# Side-chain replacements in a minibinder for dynein light chain

The target is a dynein light chain from Alveolata, a small subunit of the dynein motor complex. Its site combines a helical surface with the N-terminal segment and neighboring loops.

Target sequence: MGESSTSREFQLPAVVAKGVDMSRERAAFAVEAAKKGYIALLKNDLKYWQEAAQMLKEEFDASFGGSWHVIVGQHFGAYVTHEAKQMIYIAIGPVHFLIYRHG

Starting binder, 94 residues: ESFKEQLQNLDLDTSNINEEEAEQLHGFIVKAAEAFRKVYEAGGEDEELEEIAIKKFAEGLEAFKYYFPGLDEETSYEYVEFFVQRAMFSLEDQ

A model of the two together, with the target as the first chain:
């Protein structure tokens, strides 16, 4: 991944989209954003779930506009009102990401 | 930051683990991480190193489950994998 062929990042757990109500292009963006948040938590650049949620929210607001909401954590239930085609739920290992637009 | 704080920061219930116990659990995690780092440094084809790493991971998982018995097996595995990977990044930075 870096410039050295002997220096490798460890393989990420499988990225699982557990719920998708989102265009293919925007869903791919969400998966990449979730990966960035996960890696930042893994490297201890972020200490709290809320910091990953803030990171993703800021990226979605900047890229797509409107009012995005992000929940990051483990073992949460959620039932939210969201705009059609503007919600995705992603799991990477123990880290779950709910991303949606509403308001 | 202590390992107990790391557990707390990720919303794990630490009411049944004190600082000394958390450092002991962290020791299991670090040993597994060290073993997996050796596997990667050897190119991933050394069966003896891989067997040691798997055993160390299993020991870390059993220690984790002892302190977090309310978590199911899959969740416990995912947390141990996460912390082992985090420890491996820390070892690279030394």
């Amino acid at each position: 991944m870096g410039e050295s062929s002997t220096s490798r990042e460890f393989q990420l757990p499988a990225v699982v989209a557990k719920g998708v109500d989102m265009s293919r292009e925007r869903a791919a963006f969400a998966v990449e954003a979730a990966k960035k948040g996960y890696i930042a938590l893994l490297k201890n650049d972020l200490k709290y779930w809320q910091e990953a949620a803030q990171m993703l929210k800021e990226e979605f607001d900047a890229s797509f506009g409107g009012s995005w909401h992000v929940i990051v954590g483990q073992h949460f239930g959620a039932y939210v009102t969201h705009e059609a085609k503007q919600m995705i739920y992603i799991a990477i290992g123990p880290v779950h990401f709910l991303i949606y637009r509403h308001g | 930051e202590s390992f107990k704080e790391q557990l707390q920061n990720l919303d794990l219930d630490t009411s049944n683990i004190n600082e000394e116990e958390a450092e002991q659990l962290h020791g299991f995690i670090v040993k597994a991480a060290e073993a997996f780092r050796k596997v990667y440094e050897a190119g991933g084809e050394d069966e003896e190193l891989e067997e040691i790493a798997i055993k160390k991971f299993a020991e870390g998982l059993e220690a984790f489950k002892y302190y977090f018995p309310g978590l199911d097996e899959e969740t416990s595995y995912e947390y141990v994998e996460f912390f082992v990977q985090r420890a491996m990044f820390s070892l690279e930075d030394q």

Binder helix 4 lies across target F10, Y38, L42 and P94, while the end of helix 1 and the following loop meet target Y48 and W49. All structures and outcomes here are computed rather than measured. Each trial modifies the best design so far, called the baseline, and only improvements carry forward.

## Trial 1: N9G and F89W

Binder N9 rests against target Y48, and binder F89 against target F10, L42 and K43. Following N9G and F89W, predicted affinity decreases. Glycine only grazes the target, and tryptophan loses L42. Either loss could be responsible.

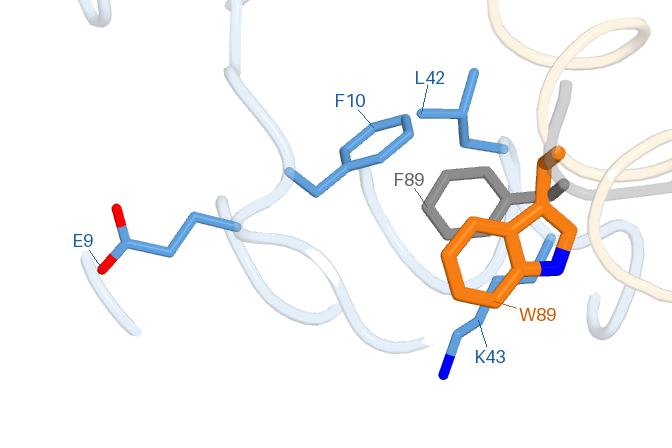
F89W beside target F10, L42 and K43, with the old side chain gray, the new one orange and target residues blue. Dashes in these pictures mark polar contacts in a single prediction; only those that persist from model to model count as bonds in the text.

## Trial 2: Y79V and R86I

Binder Y79 touches target Q74 and P94. Binder R86 hydrogen-bonds to the target L41 backbone and contacts L42 and N44. This pair is predicted to weaken binding greatly. No reliable bound arrangement emerges, so contacts cannot apportion the blame.

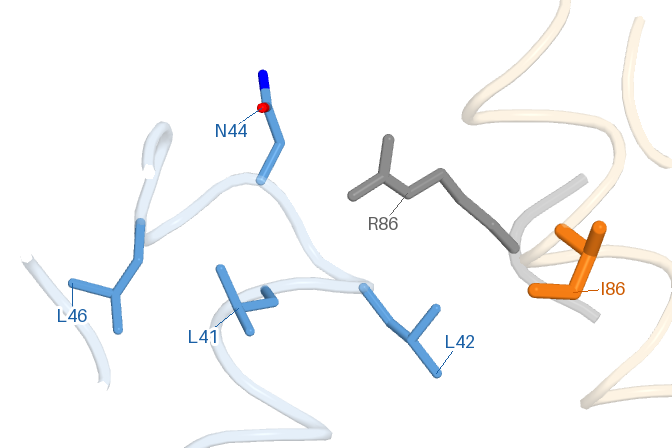
R86I beside target L41, L42 and N44.

## Trial 3: N9L

Binder N9, against target Y48, now changes alone. I'd call N9L a loser for predicted binding. Leucine still meets Y48, so the contacts leave this unexplained.

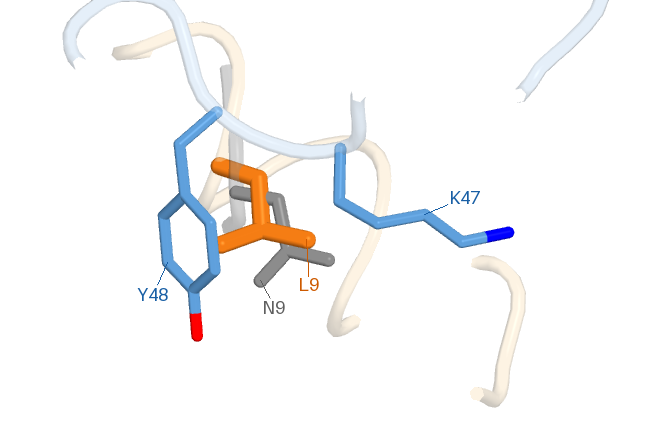
N9L beside target K47 and Y48.

## Trial 4: Y79W

Binder Y79, on helix 4, lies against target Q74 and P94. With Y79W, predicted affinity increases, giving a new baseline. Tryptophan keeps both partners and reaches target W49. Binder L10 and D11 gain backbone hydrogen bonds to target Q74, and binder R86 bonds to the target L42 backbone. The larger ring may help seat helix and loop together.

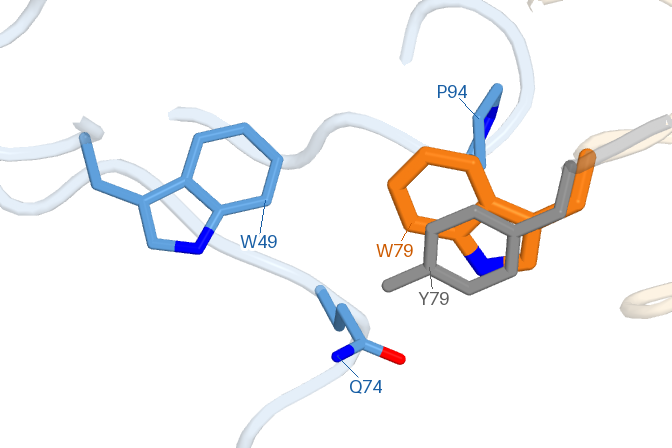
Y79W beside target W49, Q74 and P94.

## Trial 5: D11G

Binder loop residue D11 touches and hydrogen-bonds to target W49, while its backbone bonds to target Q74. D11G is predicted to weaken binding. Only the Q74 bond survives, suggesting that the side chain contributes or that glycine loosens the loop.

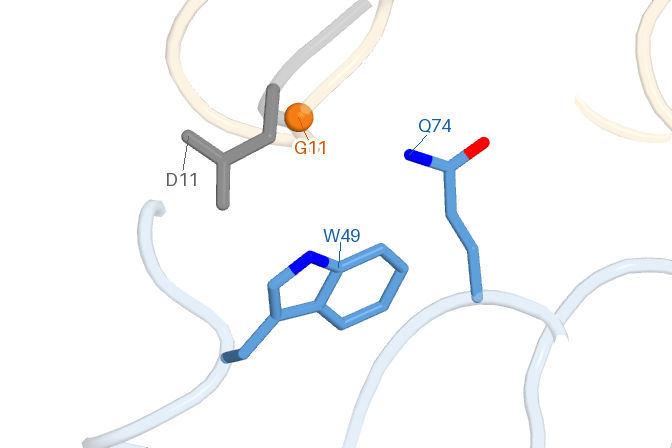
D11G beside target W49 and Q74.

## Trial 6: L12S and M88V

Binder L12, in the loop, brushes target Q74, and binder M88, on helix 4, has no consistent partner in this baseline. I'd call the pair a predicted loser. Neither position gains contacts, and binder L10 and D11 lose their Q74 bonds, perhaps because the loop is less well supported.

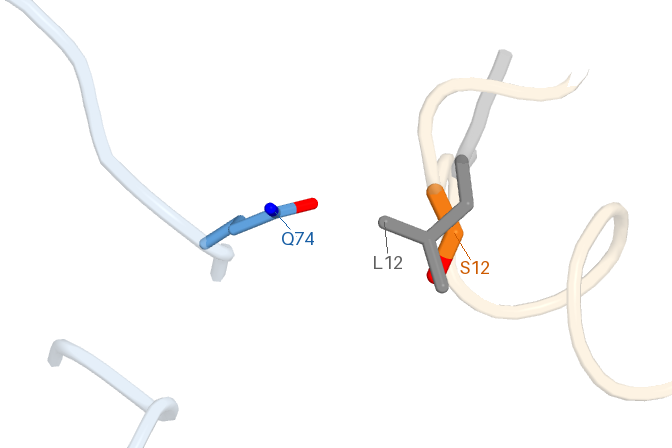
L12S beside target Q74.

## Trial 7: Q85L

Binder Q85, on helix 4, hydrogen-bonds to the target Q11 backbone and touches L42. Following Q85L, modelled affinity rises, and the replacement joins the baseline. Leucine gives up the bond but nestles against target P13 and L42. Covering these nonpolar residues apparently outweighs the loss.

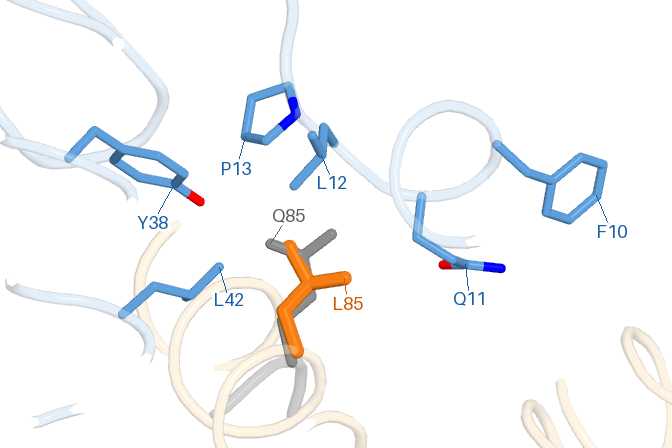
Q85L beside target Q11, P13 and L42.

## Trial 8: D11G

In the updated baseline, binder D11 still bonds to target W49 and Q74. D11G is again computed to weaken binding. The W49 bond disappears as before, reinforcing the inference that backbone contact alone is a poor substitute for aspartate.

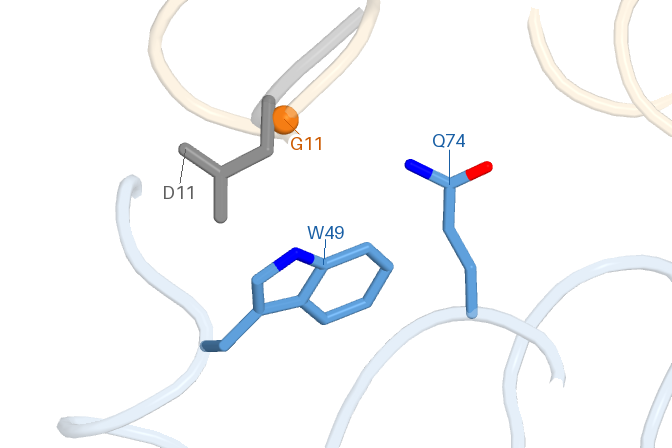
D11G with target W49 and Q74.

## Trial 9: D11Y and F82Y

Binder D11 holds those same bonds, while binder F82, midway along helix 4, sits among target Y38, L41, L42 and P94. I'd call the two tyrosines a loser for predicted binding. The binder shifts. Its Y11 touches W49 without either bond, and its Y82 exchanges target L41 for V95. Lost bonds or a hydroxyl in nonpolar surroundings could each be costly.

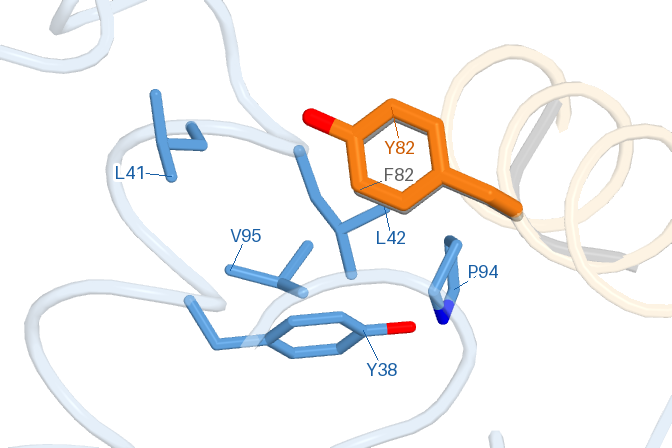
F82Y among target Y38, L41, L42, P94 and V95.

## Trial 10: F82L

Binder F82 now changes alone within that hydrophobic patch. F82L is predicted to weaken binding. Leucine retains target Y38, L42 and P94 but misses L41, and binder R86 loses its bond to the L42 backbone. Phenylalanine probably fills the space better.

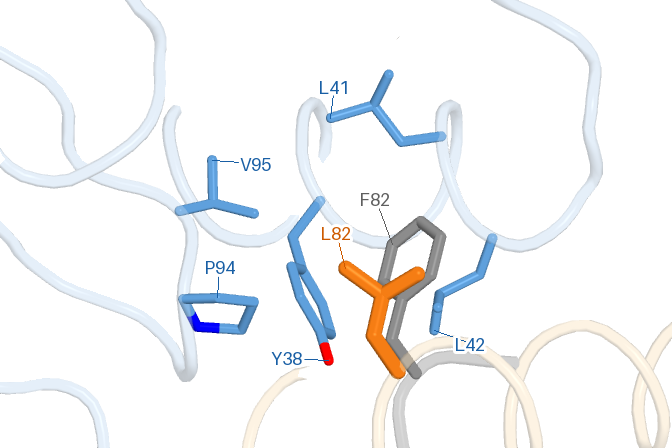
F82L among target Y38, L41, L42 and P94.

## Trial 11: R37L and F89Y

Binder R37, on helix 2, makes no lasting contact, while binder F89 touches target R8, L42 and K43. With R37L and F89Y, predicted affinity increases, and both enter the baseline. Both new side chains meet target F10, with tyrosine keeping L42 and K43, and binder Y40 gains a hydrogen bond to the target Q11 backbone. Enclosing F10 plausibly helps, though neither replacement can be credited alone.

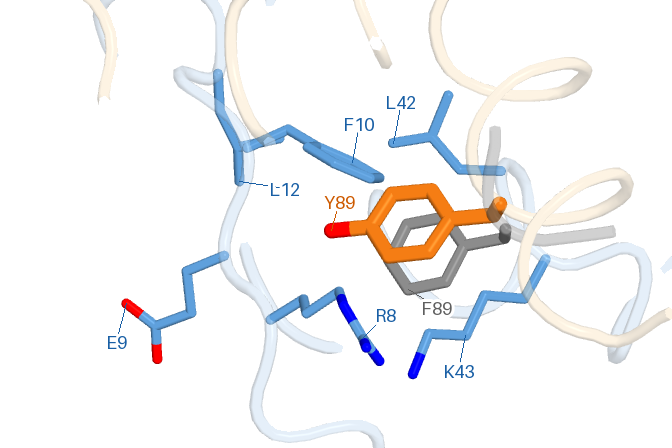
F89Y beside target R8, F10, L42 and K43.

## Trial 12: E78F

Binder E78, on helix 4, rests on target G93 and P94. I'd call E78F a predicted loser. The ring adds target P13, Y38 and V95, but the binder shifts. Binder F36 and F57 replace L37 and Y40 against target F10, and the bond from Y40 disappears. Extra local contact may come at the expense of fit elsewhere.

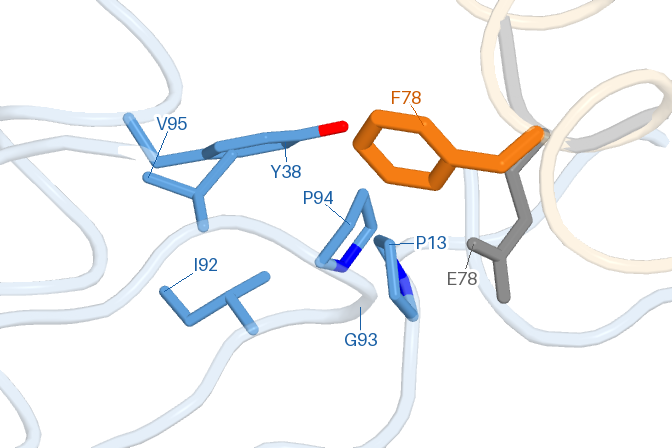
E78F near target P13, Y38, G93 and P94, with the old binder overlaid on the new pose.

## Trial 13: M88D

Binder M88 now lies against target F10. Following M88D, expected affinity decreases. Aspartate forms a salt bridge with target R8, but binder positions 37, 88 and 89 all lose F10, and binder Y40 loses its bond. The charge pair seemingly cannot repay the disrupted hydrophobic cluster.

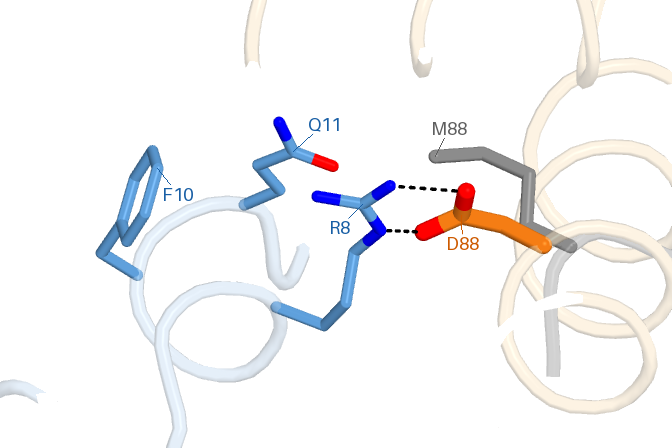
M88D beside target R8, F10 and Q11.

## Trial 14: E78L and L85Y

Binder E78 contacts target G93 and P94, and binder L85 contacts target L12, P13 and L42. Together, these replacements are predicted to weaken binding sharply. L78 keeps the same partners, while Y85 trades target L12 for F10 and Q11, bonding to the latter's backbone. Binder L10 loses its bond to target Q74. Tyrosine may be too bulky, but the contacts do not clearly explain so large a drop.

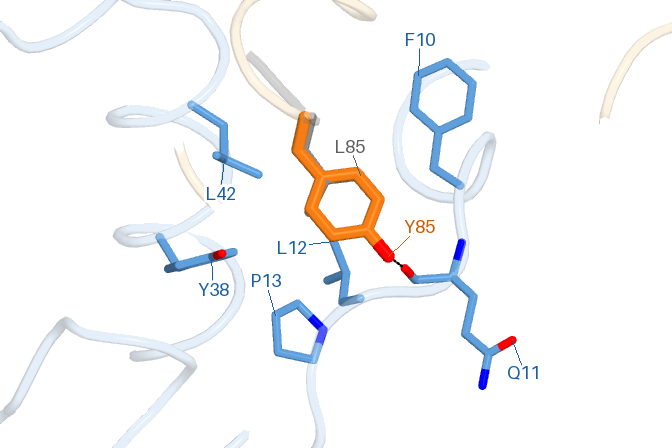
L85Y beside target F10, Q11, L12, P13 and L42.

## Trial 15: E78Y and W79L

Binder E78 touches target G93 and P94, and binder W79 spans target W49, Q74 and P94. I'd call this pair about neutral for predicted binding, and the baseline stays. Y78 keeps the same partners, L79 loses W49, and binder L10 and D11 lose their hydrogen bonds. The contacts do not reveal what offsets these losses.

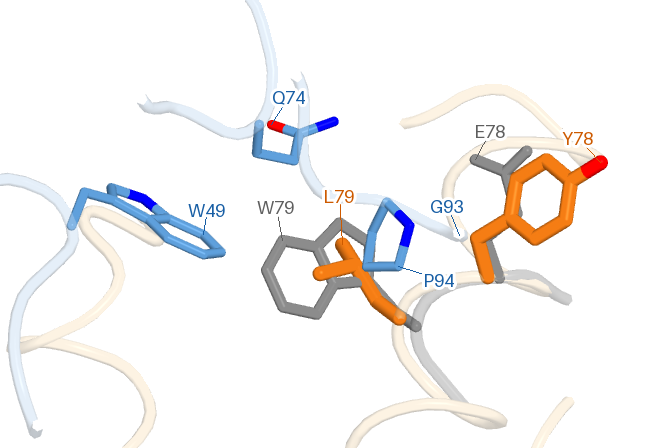
E78Y and W79L beside target W49, Q74, G93 and P94.

## Trial 16: E92K

Binder E92, late in helix 4, forms a salt bridge with target R8 and touches F10. After E92K, predicted affinity is roughly maintained, so E92 stays. Lysine keeps F10, while the bridge and binder Y40's bond vanish, suggesting that neither is essential.

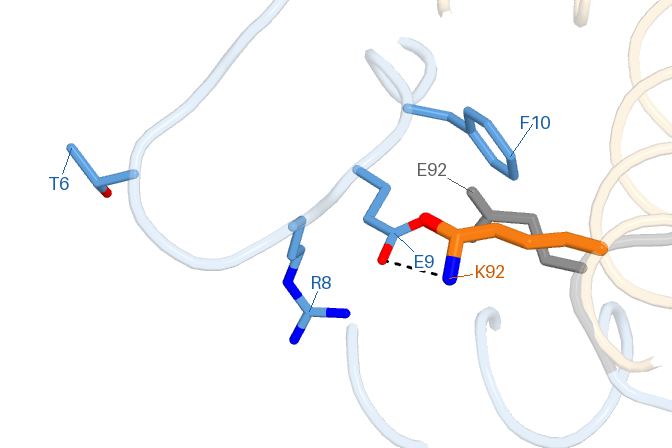
E92K beside target R8 and F10.

## Trial 17: Y89L

Binder Y89 contacts target F10, L42 and K43. Y89L is predicted to leave binding about unchanged and is not carried forward. Leucine keeps F10 and L42, which may be enough despite the loss of K43 and some contacts elsewhere.

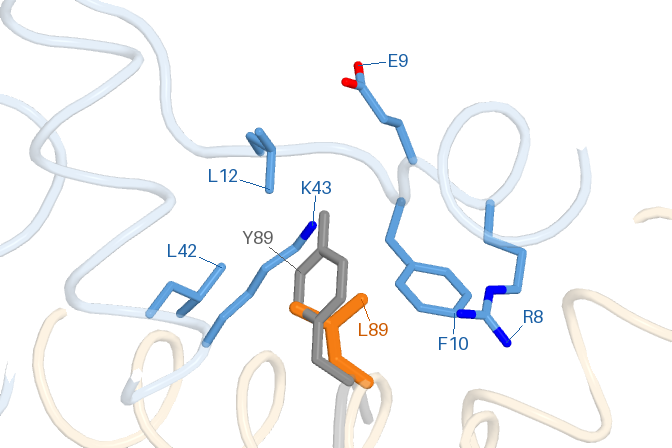
Y89L beside target F10, L42 and K43.

## What this target wants

The best design carries R37L, Y79W, Q85L and F89Y. It is predicted to bind far better than the start, with a confidently modelled interface.

Final sequence: ESFKEQLQNLDLDTSNINEEEAEQLHGFIVKAAEAFLKVYEAGGEDEELEEIAIKKFAEGLEAFKYYFPGLDEETSYEWVEFFVLRAMYSLEDQ

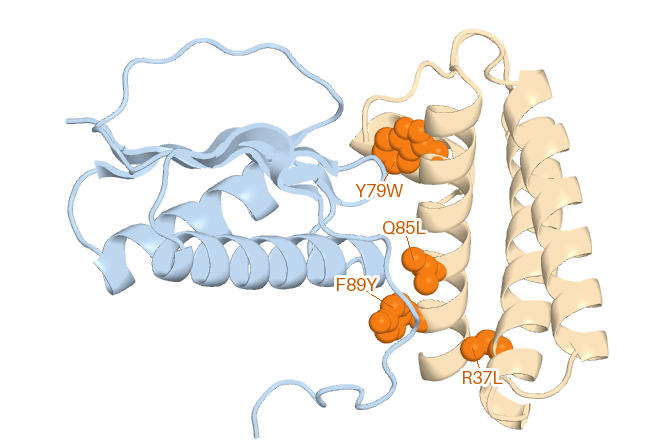
The final complex, with the target pale blue, the binder pale orange and side chains that differ from the start as orange spheres.

The predictions favor a hydrophobic face on binder helix 4: phenylalanine at 82 against target Y38, L41, L42 and P94, and leucine at 85 against target L12, P13 and L42. Tryptophan is preferred to tyrosine at 79, although leucine is tolerated alongside E78Y. Binder R86 bonds to the target backbone, but its contribution is never isolated.

They also favor surrounding target F10 with binder L37, Y40, M88 and Y89. Position 89 accepts leucine, and 92 accepts either charge. Near target Y48, W49 and Q74, they favor retaining the binder's polar N9 and D11.

The replacements to avoid, according to the predictions, are leucine at binder 9 or 82, glycine at 11, phenylalanine at 78, aspartate at 88, and especially the pairs Y79V with R86I and E78L with L85Y.